Biochemist: How does a binder grip a surface that mixes greasy side chains with charged ones and exposed backbone? That is the problem on this putative 2'-deoxynucleoside 5'-phosphate N-hydrolase 1 from the Bacteroidota/Chlorobiota group.

The target: MKIYFSGSIRGGQQDTDLYADLIRELKQYGTVLTEHIGCKTIDHTLTDQEIHDRDIAWVKESDIVIAEVTVPSLGVGYEIGRAIDMKKRIICLYRSLNGKTSSAMILGCKDLQCFQYSNLKEAIAIFKTNLKAK

The starting minibinder: GIKNMNKKQLRELKQSKKDMIKFEKEKVEDAPILIGFLIRQLKGQKLSKYRYKVVKQQLKDAIKNWGKNKRDYPINKKILRKEIKEIEKLLAQ

The two are predicted to dock like this:
């Protein structure tokens, strides 16, 4: 199974460690095409067009999209929209921070599954219940 | 198939089957974690009608999957243990 992990990198390293942990857990279920999202190193050798085209090709190649949507991100929202049009299976994960919920565009969308979670242990339980073994 | 594998491939396949048993066990053991926090969301949050329906369905599915996985685990474990024993016989050659 090929997994596209989508998470916010805008505004720095806010959730980088969480994303690395989520990606590590997802590797039990398949190949994570976007393994770099959990890395602190930024690849400066690619143009914006090359990044866009690579990431969309990876969405197209994937069997499932896993998106962490707690931190608002145009890139994550765009990738989810493209994945819906491609008829991909999509699981979104969000944490309620300071009483805030995720966007109505995600929470109200019938073309994806969206789970609220609070910590890595709960995300692991979501994966084990909803994903097939590797 | 399996009789054509070298010893490295056989050890990797054996480990893979051991990992599958662990995974199947953890699916059964971790489901109460998911069920528990879904119940807390239904009881402890002001959800819109739509979100309440979605979370309630998530809970219903989690309970159904837990029951299925509890029934399947001892059967799958027995099959995988038999397959591991066959691999061990080939490794002993």
């Amino acid at each position: 199974m090929k997994i596209y992990f989508s998470g916010s990198i805008r505004g720095g390293q806010q959730d980088t460690d969480l994303y690395a942990d989520l990606i590590r857990e997802l590797k039990q279920y398949g190949t994570v095409l976007t393994e770099h999202i959990g890395c602190k190193t930024i690849d400066h050798t690619l143009t914006d067009q090359e990044i866009h085209d690579r990431d969309i090709a990876w969405v197209k190649e994937s069997d499932i999209v896993i998106a962490e949507v707690t931190v608002p991100s145009l890139g994550v929202g765009y990738e989810i929209g493209r994945a819906i049009d491609m008829k991909k299976r999509i699981i979104c994960l969000y944490r309620s921070l300071n009483g805030k919920t995720s966007s109505a565009m995600i929470l109200g969308c019938k073309d994806l599954q969206c789970f609220q979670y609070s910590n890595l242990k709960e995300a692991i339980a979501i994966f084990k219940t909803n994903l097939k073994a590797k | 198939g399996i009789k054509n594998m070298n010893k490295k491939q056989l050890r990797e396949l054996k480990q893979s089957k051991k990992d599958m048993i662990k995974f199947e066990k953890e699916k059964v053991e971790d489901a109460p974690i998911l069920i528990g926090f879904l119940i807390r969301q239904l009881k402890g949050q002001k959800l819109s009608k739509y979100r309440y329906k979605v979370v309630k369905q998530q809970l219903k599915d989690a309970i159904k999957n837990w029951g299925k996985n509890k029934r399947d685990y001892p059967i799958n474990k027995k099959i995988l243990r038999k397959e591991i024993k066959e691999i061990e016989k080939l490794l002993a050659q």

Structural biologist: All structures and outcomes here are computed, not measured. Replacements are always in the 93-residue binder, so any residue numbered higher is the target's.

Biochemist: Is F23L/R51L worth making?

Structural biologist: Probably not; predicted binding falls sharply. Binder Phe23 originally rests against target Tyr29 and Ala133, while Arg51 touches Leu107 and hydrogen-bonds to the Cys114 backbone. The variant cannot be placed reliably, and neither replacement can be blamed alone.

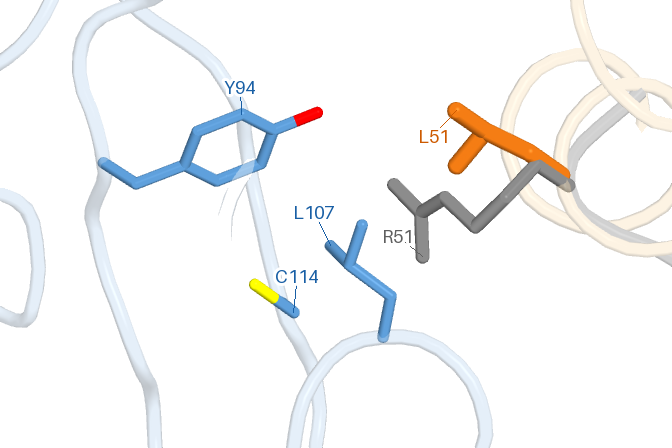
R51L laid onto the earlier pose near target Tyr94, Leu107 and Cys114, with the old side chain gray, the new orange and target residues blue. Here and below, any dashes link polar atoms that lie close in one sampled model; the discussion ignores those that don't recur across predictions.

Biochemist: Does I33Y/Y50Q weaken or strengthen the association?

Structural biologist: It is predicted to weaken it greatly. Binder Ile33 meets Lys121 and Ala125, whereas Tyr33 finds no lasting partner. The binder shifts, position 50 trades Gly108 for target Cys39, and its Phe37 and Arg51 lose Ile126 and the Cys114 hydrogen bond, respectively.

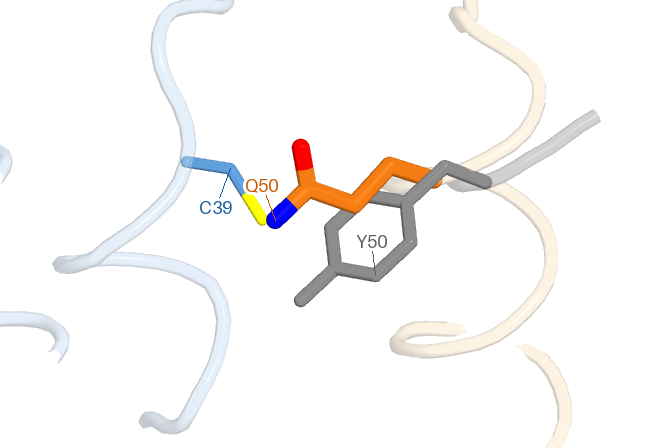
Y50Q near target Cys39, with the old binder laid onto the new pose.

Biochemist: How does Y50F affect the favourability of binding?

Structural biologist: It is essentially unaffected in the prediction. The ring keeps Gly108 and adds Lys110, suggesting that the hydroxyl is dispensable.

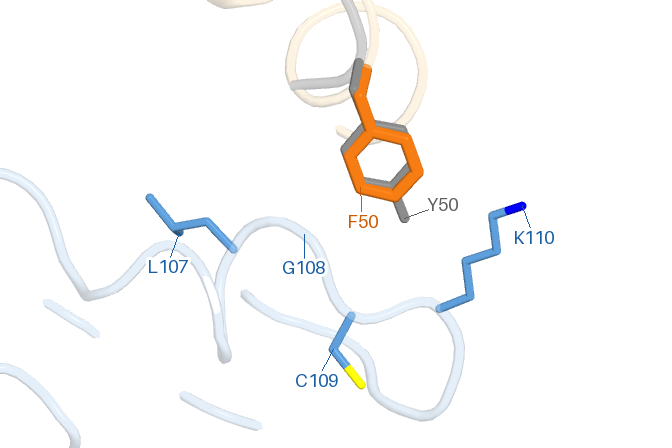
Y50F beside target Gly108 and Lys110.

Biochemist: Would F37M be worthwhile?

Structural biologist: Probably, yes; a gain in binding is predicted. Methionine keeps phenylalanine's contacts with Glu122 and Ile126 and adds Gln116 and Tyr117, perhaps fitting more easily than a rigid ring. This becomes the parent sequence, on which further replacements are made.

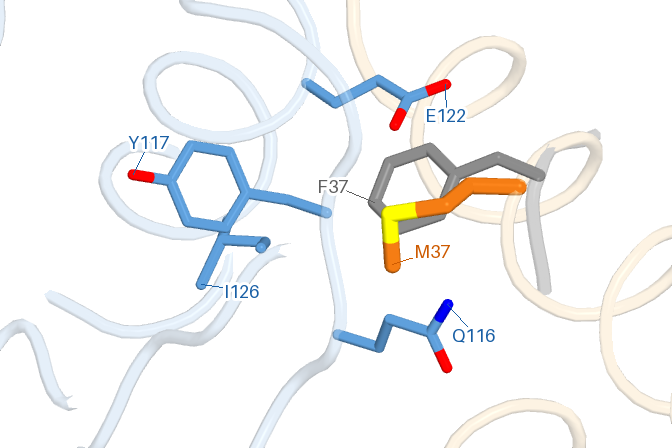
F37M among target Gln116, Tyr117, Glu122 and Ile126.

Biochemist: Does E26L/Q45K loosen or tighten the complex?

Structural biologist: It is expected to loosen it. Binder Leu26 still touches Lys128 but cannot form glutamate's salt bridge, and Lys45 loses glutamine's light contact with Gln116. Either loss could matter.

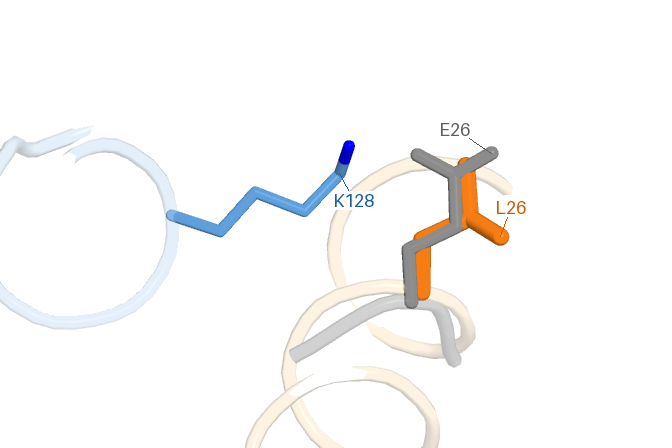
E26L beside target Lys128.

Biochemist: What happens to affinity with Y50T/R51L?

Structural biologist: Predicted affinity goes far down. Binder Thr50 loses the ring's contact with Gly108, and Leu51 keeps Leu107 but cannot hydrogen-bond to Cys114. Both rounds with R51L fare badly, which implicates it without isolating it.

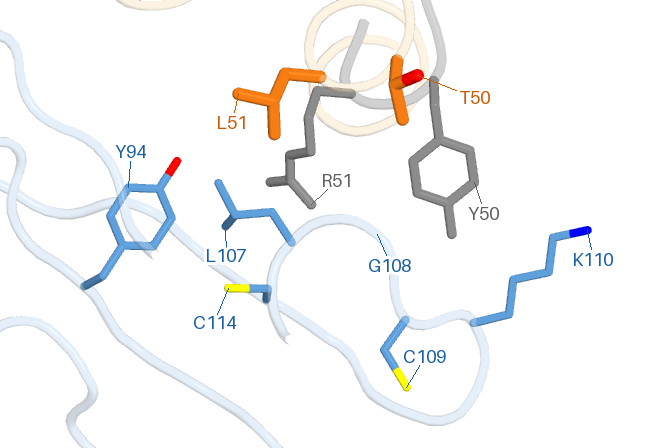
Y50T/R51L near target Leu107, Gly108 and Cys114.

Biochemist: Is there a case for L34M?

Structural biologist: Not for binding; no change is expected. Methionine adds Phe115 and Ile126 to leucine's contact with Thr129, while binder Met37 loses Gln116, so the effects may cancel.

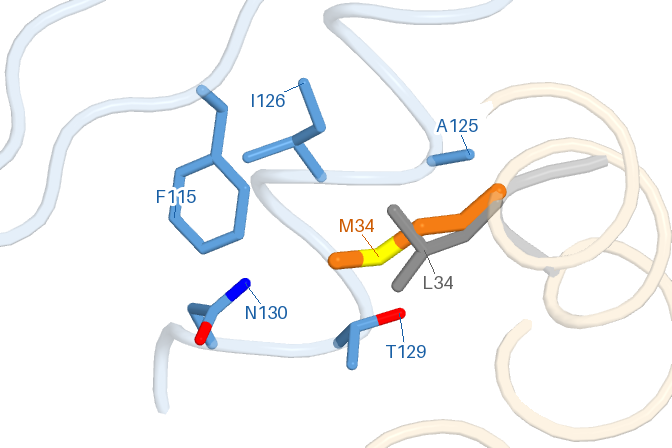
L34M among target Phe115, Ile126 and Thr129.

Biochemist: Does M20Q weaken or strengthen binding?

Structural biologist: Neither, by prediction. Methionine has no stable partner in this parent sequence, and glutamine only grazes Ala133.

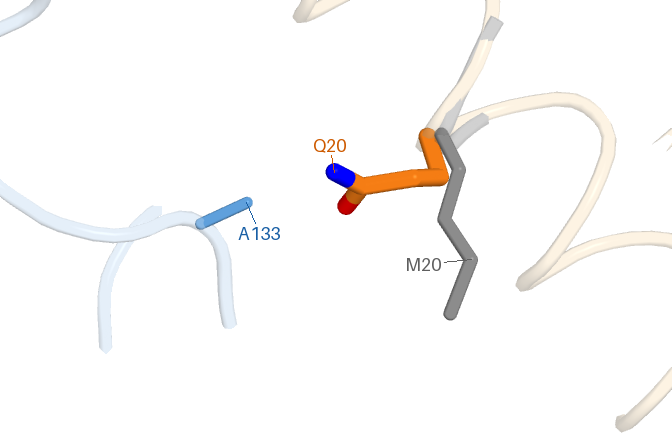
M20Q near target Ala133.

Biochemist: How does favourability respond to F23K/R40H?

Structural biologist: It drops steeply in the model. Binder position 23 leaves target Tyr29 and Ala133 to hydrogen-bond with the backbone of target Gln28. The binder also loses Arg40's salt bridge to Glu122 and Met37's contact with Gln116. The new bond apparently cannot compensate.

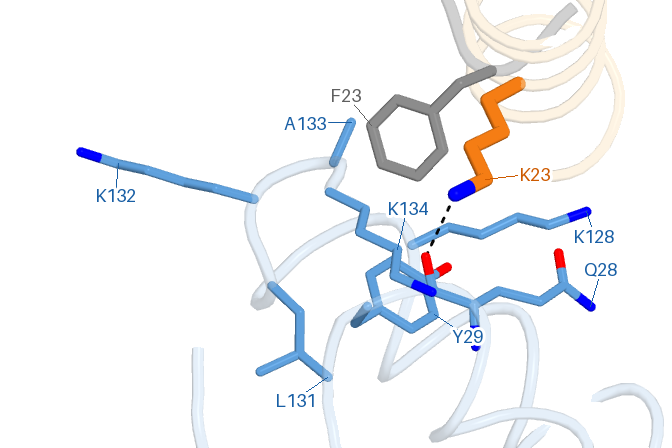
F23K near target Gln28, Tyr29 and Ala133.

Biochemist: Is K27A/M37S worth it?

Structural biologist: Not for binding, which is expected to stay level. Binder Ala27 nearly loses Lys128, and Ser37 exchanges methionine's broad packing for contact and a hydrogen bond with Glu122. That bond may compensate, along with binder Phe23 reaching Lys128 and Leu34 reaching Ala125.

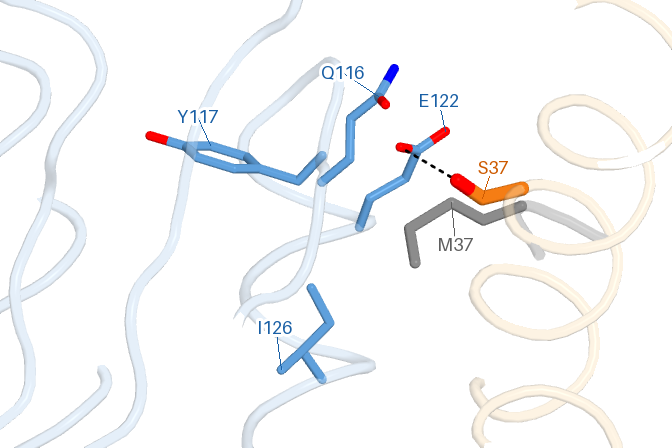
M37S with target Gln116, Tyr117, Glu122 and Ile126.

Biochemist: Which way does S16A/D30Y move the association?

Structural biologist: It is predicted to strengthen it, and both replacements join the parent sequence. Binder Tyr30 gives up aspartate's salt bridge to Lys128 but lies against Ile124 as well as Ala125 and Lys128. Binder Phe23 gains Lys132, while Lys27 and Met37 ease off Lys128 and Gln116. Position 16 has no persistent contact either way, though alanine might stabilise the helix, so the credit stays shared.

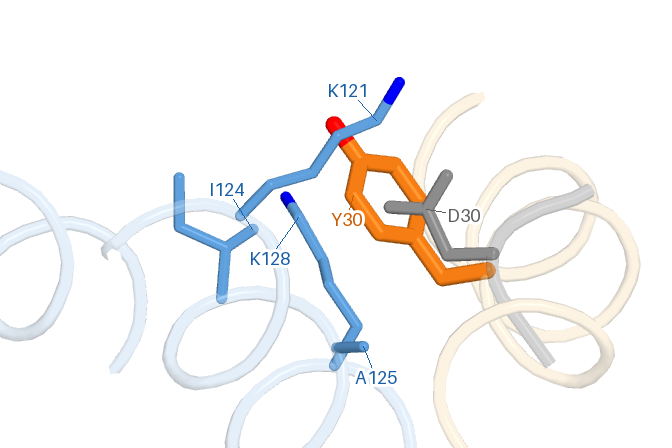
D30Y beside target Ile124, Ala125 and Lys128.

Biochemist: What does I33Q/Q45S do to affinity?

Structural biologist: Computed affinity goes down. Binder Ile33 touches Lys121, Glu122 and Ala125, whereas glutamine keeps only Ala125. Serine, probably too short, loses the hydrogen bond from binder Gln45 to Gln116.

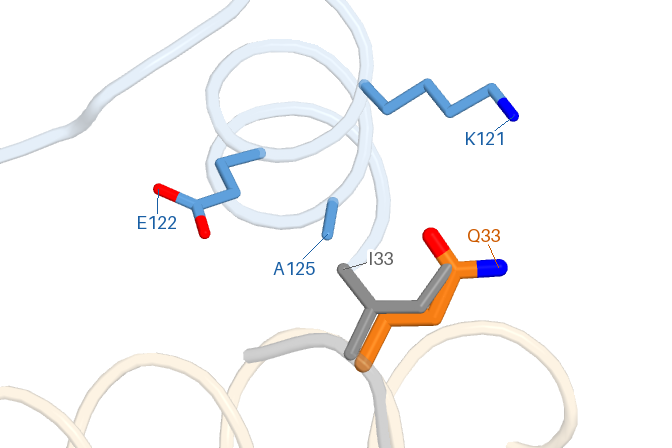
I33Q near target Lys121, Glu122 and Ala125.

Biochemist: Would I33R pay off?

Structural biologist: Probably not; binding is predicted to fall. Arginine keeps Lys121 and Ala125 but loses Glu122, despite their opposite charges. This spot seems to prefer a compact hydrophobic group.

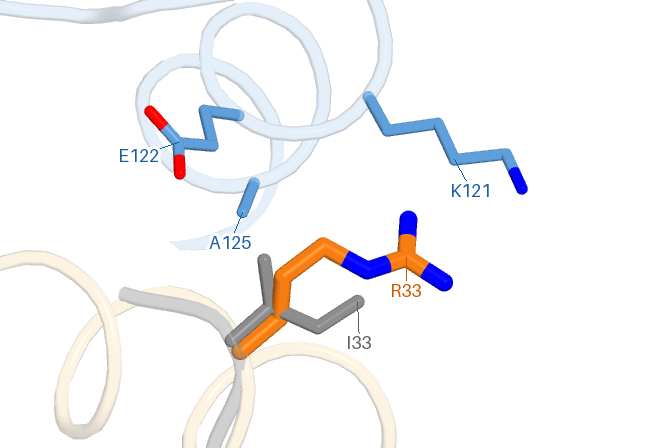
I33R near target Lys121, Glu122 and Ala125.

Biochemist: Does Y30Q weaken or strengthen the association?

Structural biologist: Neither, in the model. Glutamine keeps Ala125 and Lys128 but not Ile124, so the ring appears optional. Elsewhere in the binder, Phe23 gains Lys128, Leu34 loses Ile126, and Gln45 loses its bond to Gln116.

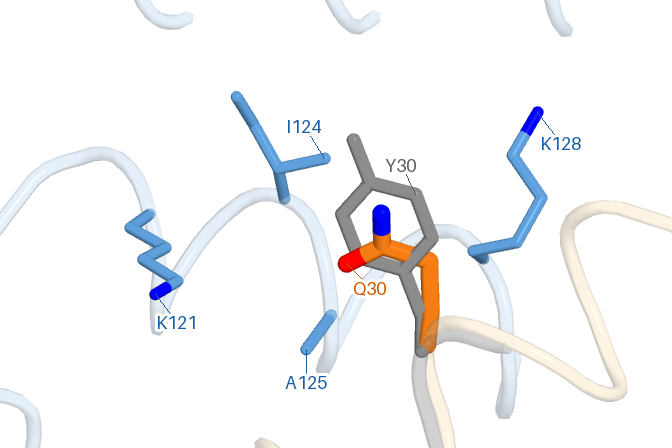
Y30Q beside target Ile124, Ala125 and Lys128.

Biochemist: How is favourability affected by K27D/Y30M?

Structural biologist: It is predicted to go down. Methionine keeps tyrosine's partners, and binder position 27 still just brushes Lys128 and Thr129, so the local contacts don't explain it. Binder Phe23 gains Lys128 and Gln45 loses its bond, but both also happen with Y30Q.

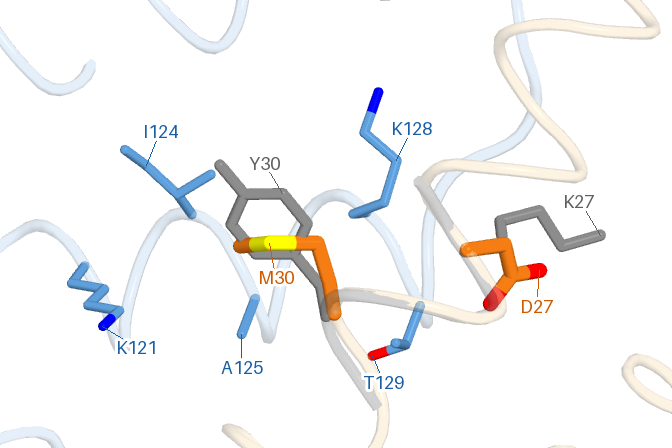
K27D/Y30M near target Ile124, Ala125, Lys128 and Thr129.

Biochemist: Is K27V/A31Y worth making?

Structural biologist: Probably, yes; stronger binding is predicted, and both enter the parent sequence. Binder Tyr31 settles against Thr129, which alanine hardly reaches. Val27, like lysine, skims Lys128 and Thr129, and binder Phe23 loses Lys132. The added packing is a plausible cause, though valine may contribute.

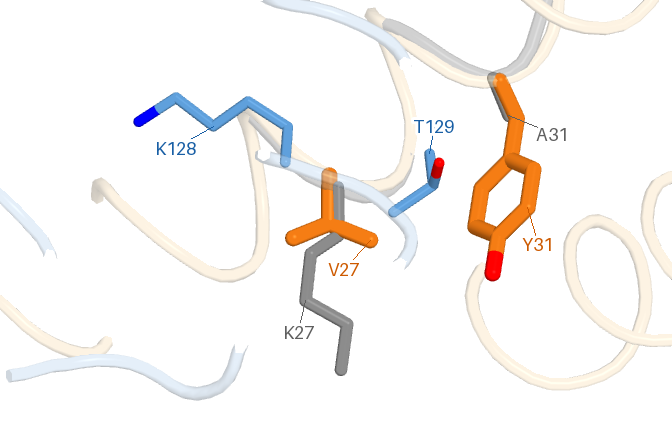
K27V/A31Y beside target Lys128 and Thr129.

Biochemist: On this parent sequence, does Y30Q loosen or tighten the complex?

Structural biologist: Neither, as modelled. Glutamine again gives up Ile124 and keeps Ala125 and Lys128, while binder Val27 closes onto Lys128. Tyrosine stays.

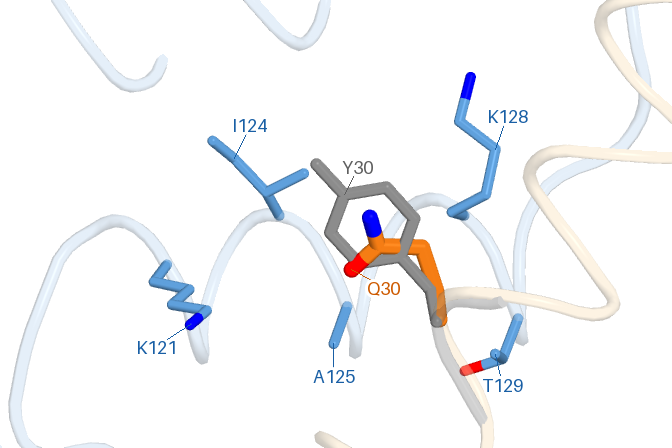
Y30Q with target Ile124, Ala125, Lys128 and Thr129.

Biochemist: Which design comes out best overall?

Structural biologist: The one carrying S16A/K27V/D30Y/A31Y/F37M, with a confidently modelled interface and far better predicted binding than the start.

Its sequence: GIKNMNKKQLRELKQAKKDMIKFEKEVVEYYPILIGMLIRQLKGQKLSKYRYKVVKQQLKDAIKNWGKNKRDYPINKKILRKEIKEIEKLLAQ

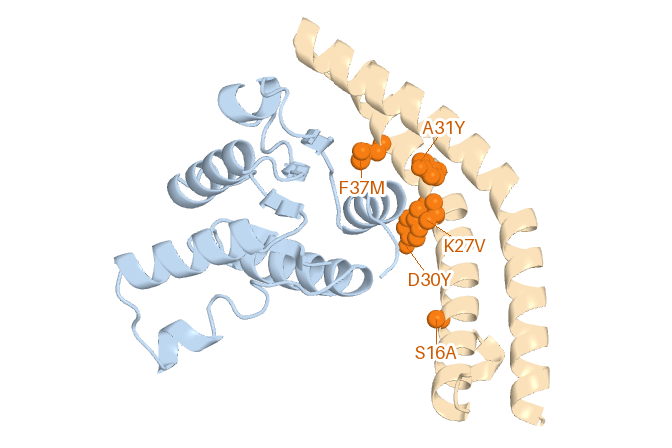
The final complex, with the target pale blue, the binder pale orange and side chains that differ from the start as orange spheres.

Biochemist: So what does this target want from a binder?

Structural biologist: The predictions favour largely nonpolar packing along the target helix from Lys121 to Thr129, supplied by binder Tyr30, Tyr31, Ile33, Leu34 and Met37. Position 33 does best compact and hydrophobic, whereas 30 tolerates glutamine, 34 methionine, and 37 serine, at least alongside K27A.

Around that core, they favour binder rings at 23 and 50, salt bridges from Glu26 to target Lys128 and Arg40 to target Glu122, and hydrogen bonds from binder Gln41, Gln45, Arg51 and Gln58 to the target strand at Cys114 and Gln116. That evidence is softer, since the losses come from paired replacements and positions 41 and 58 are never varied. The predictions argue against arginine at 33, against K27D with Y30M, and against stripping away those outer rings and polar links.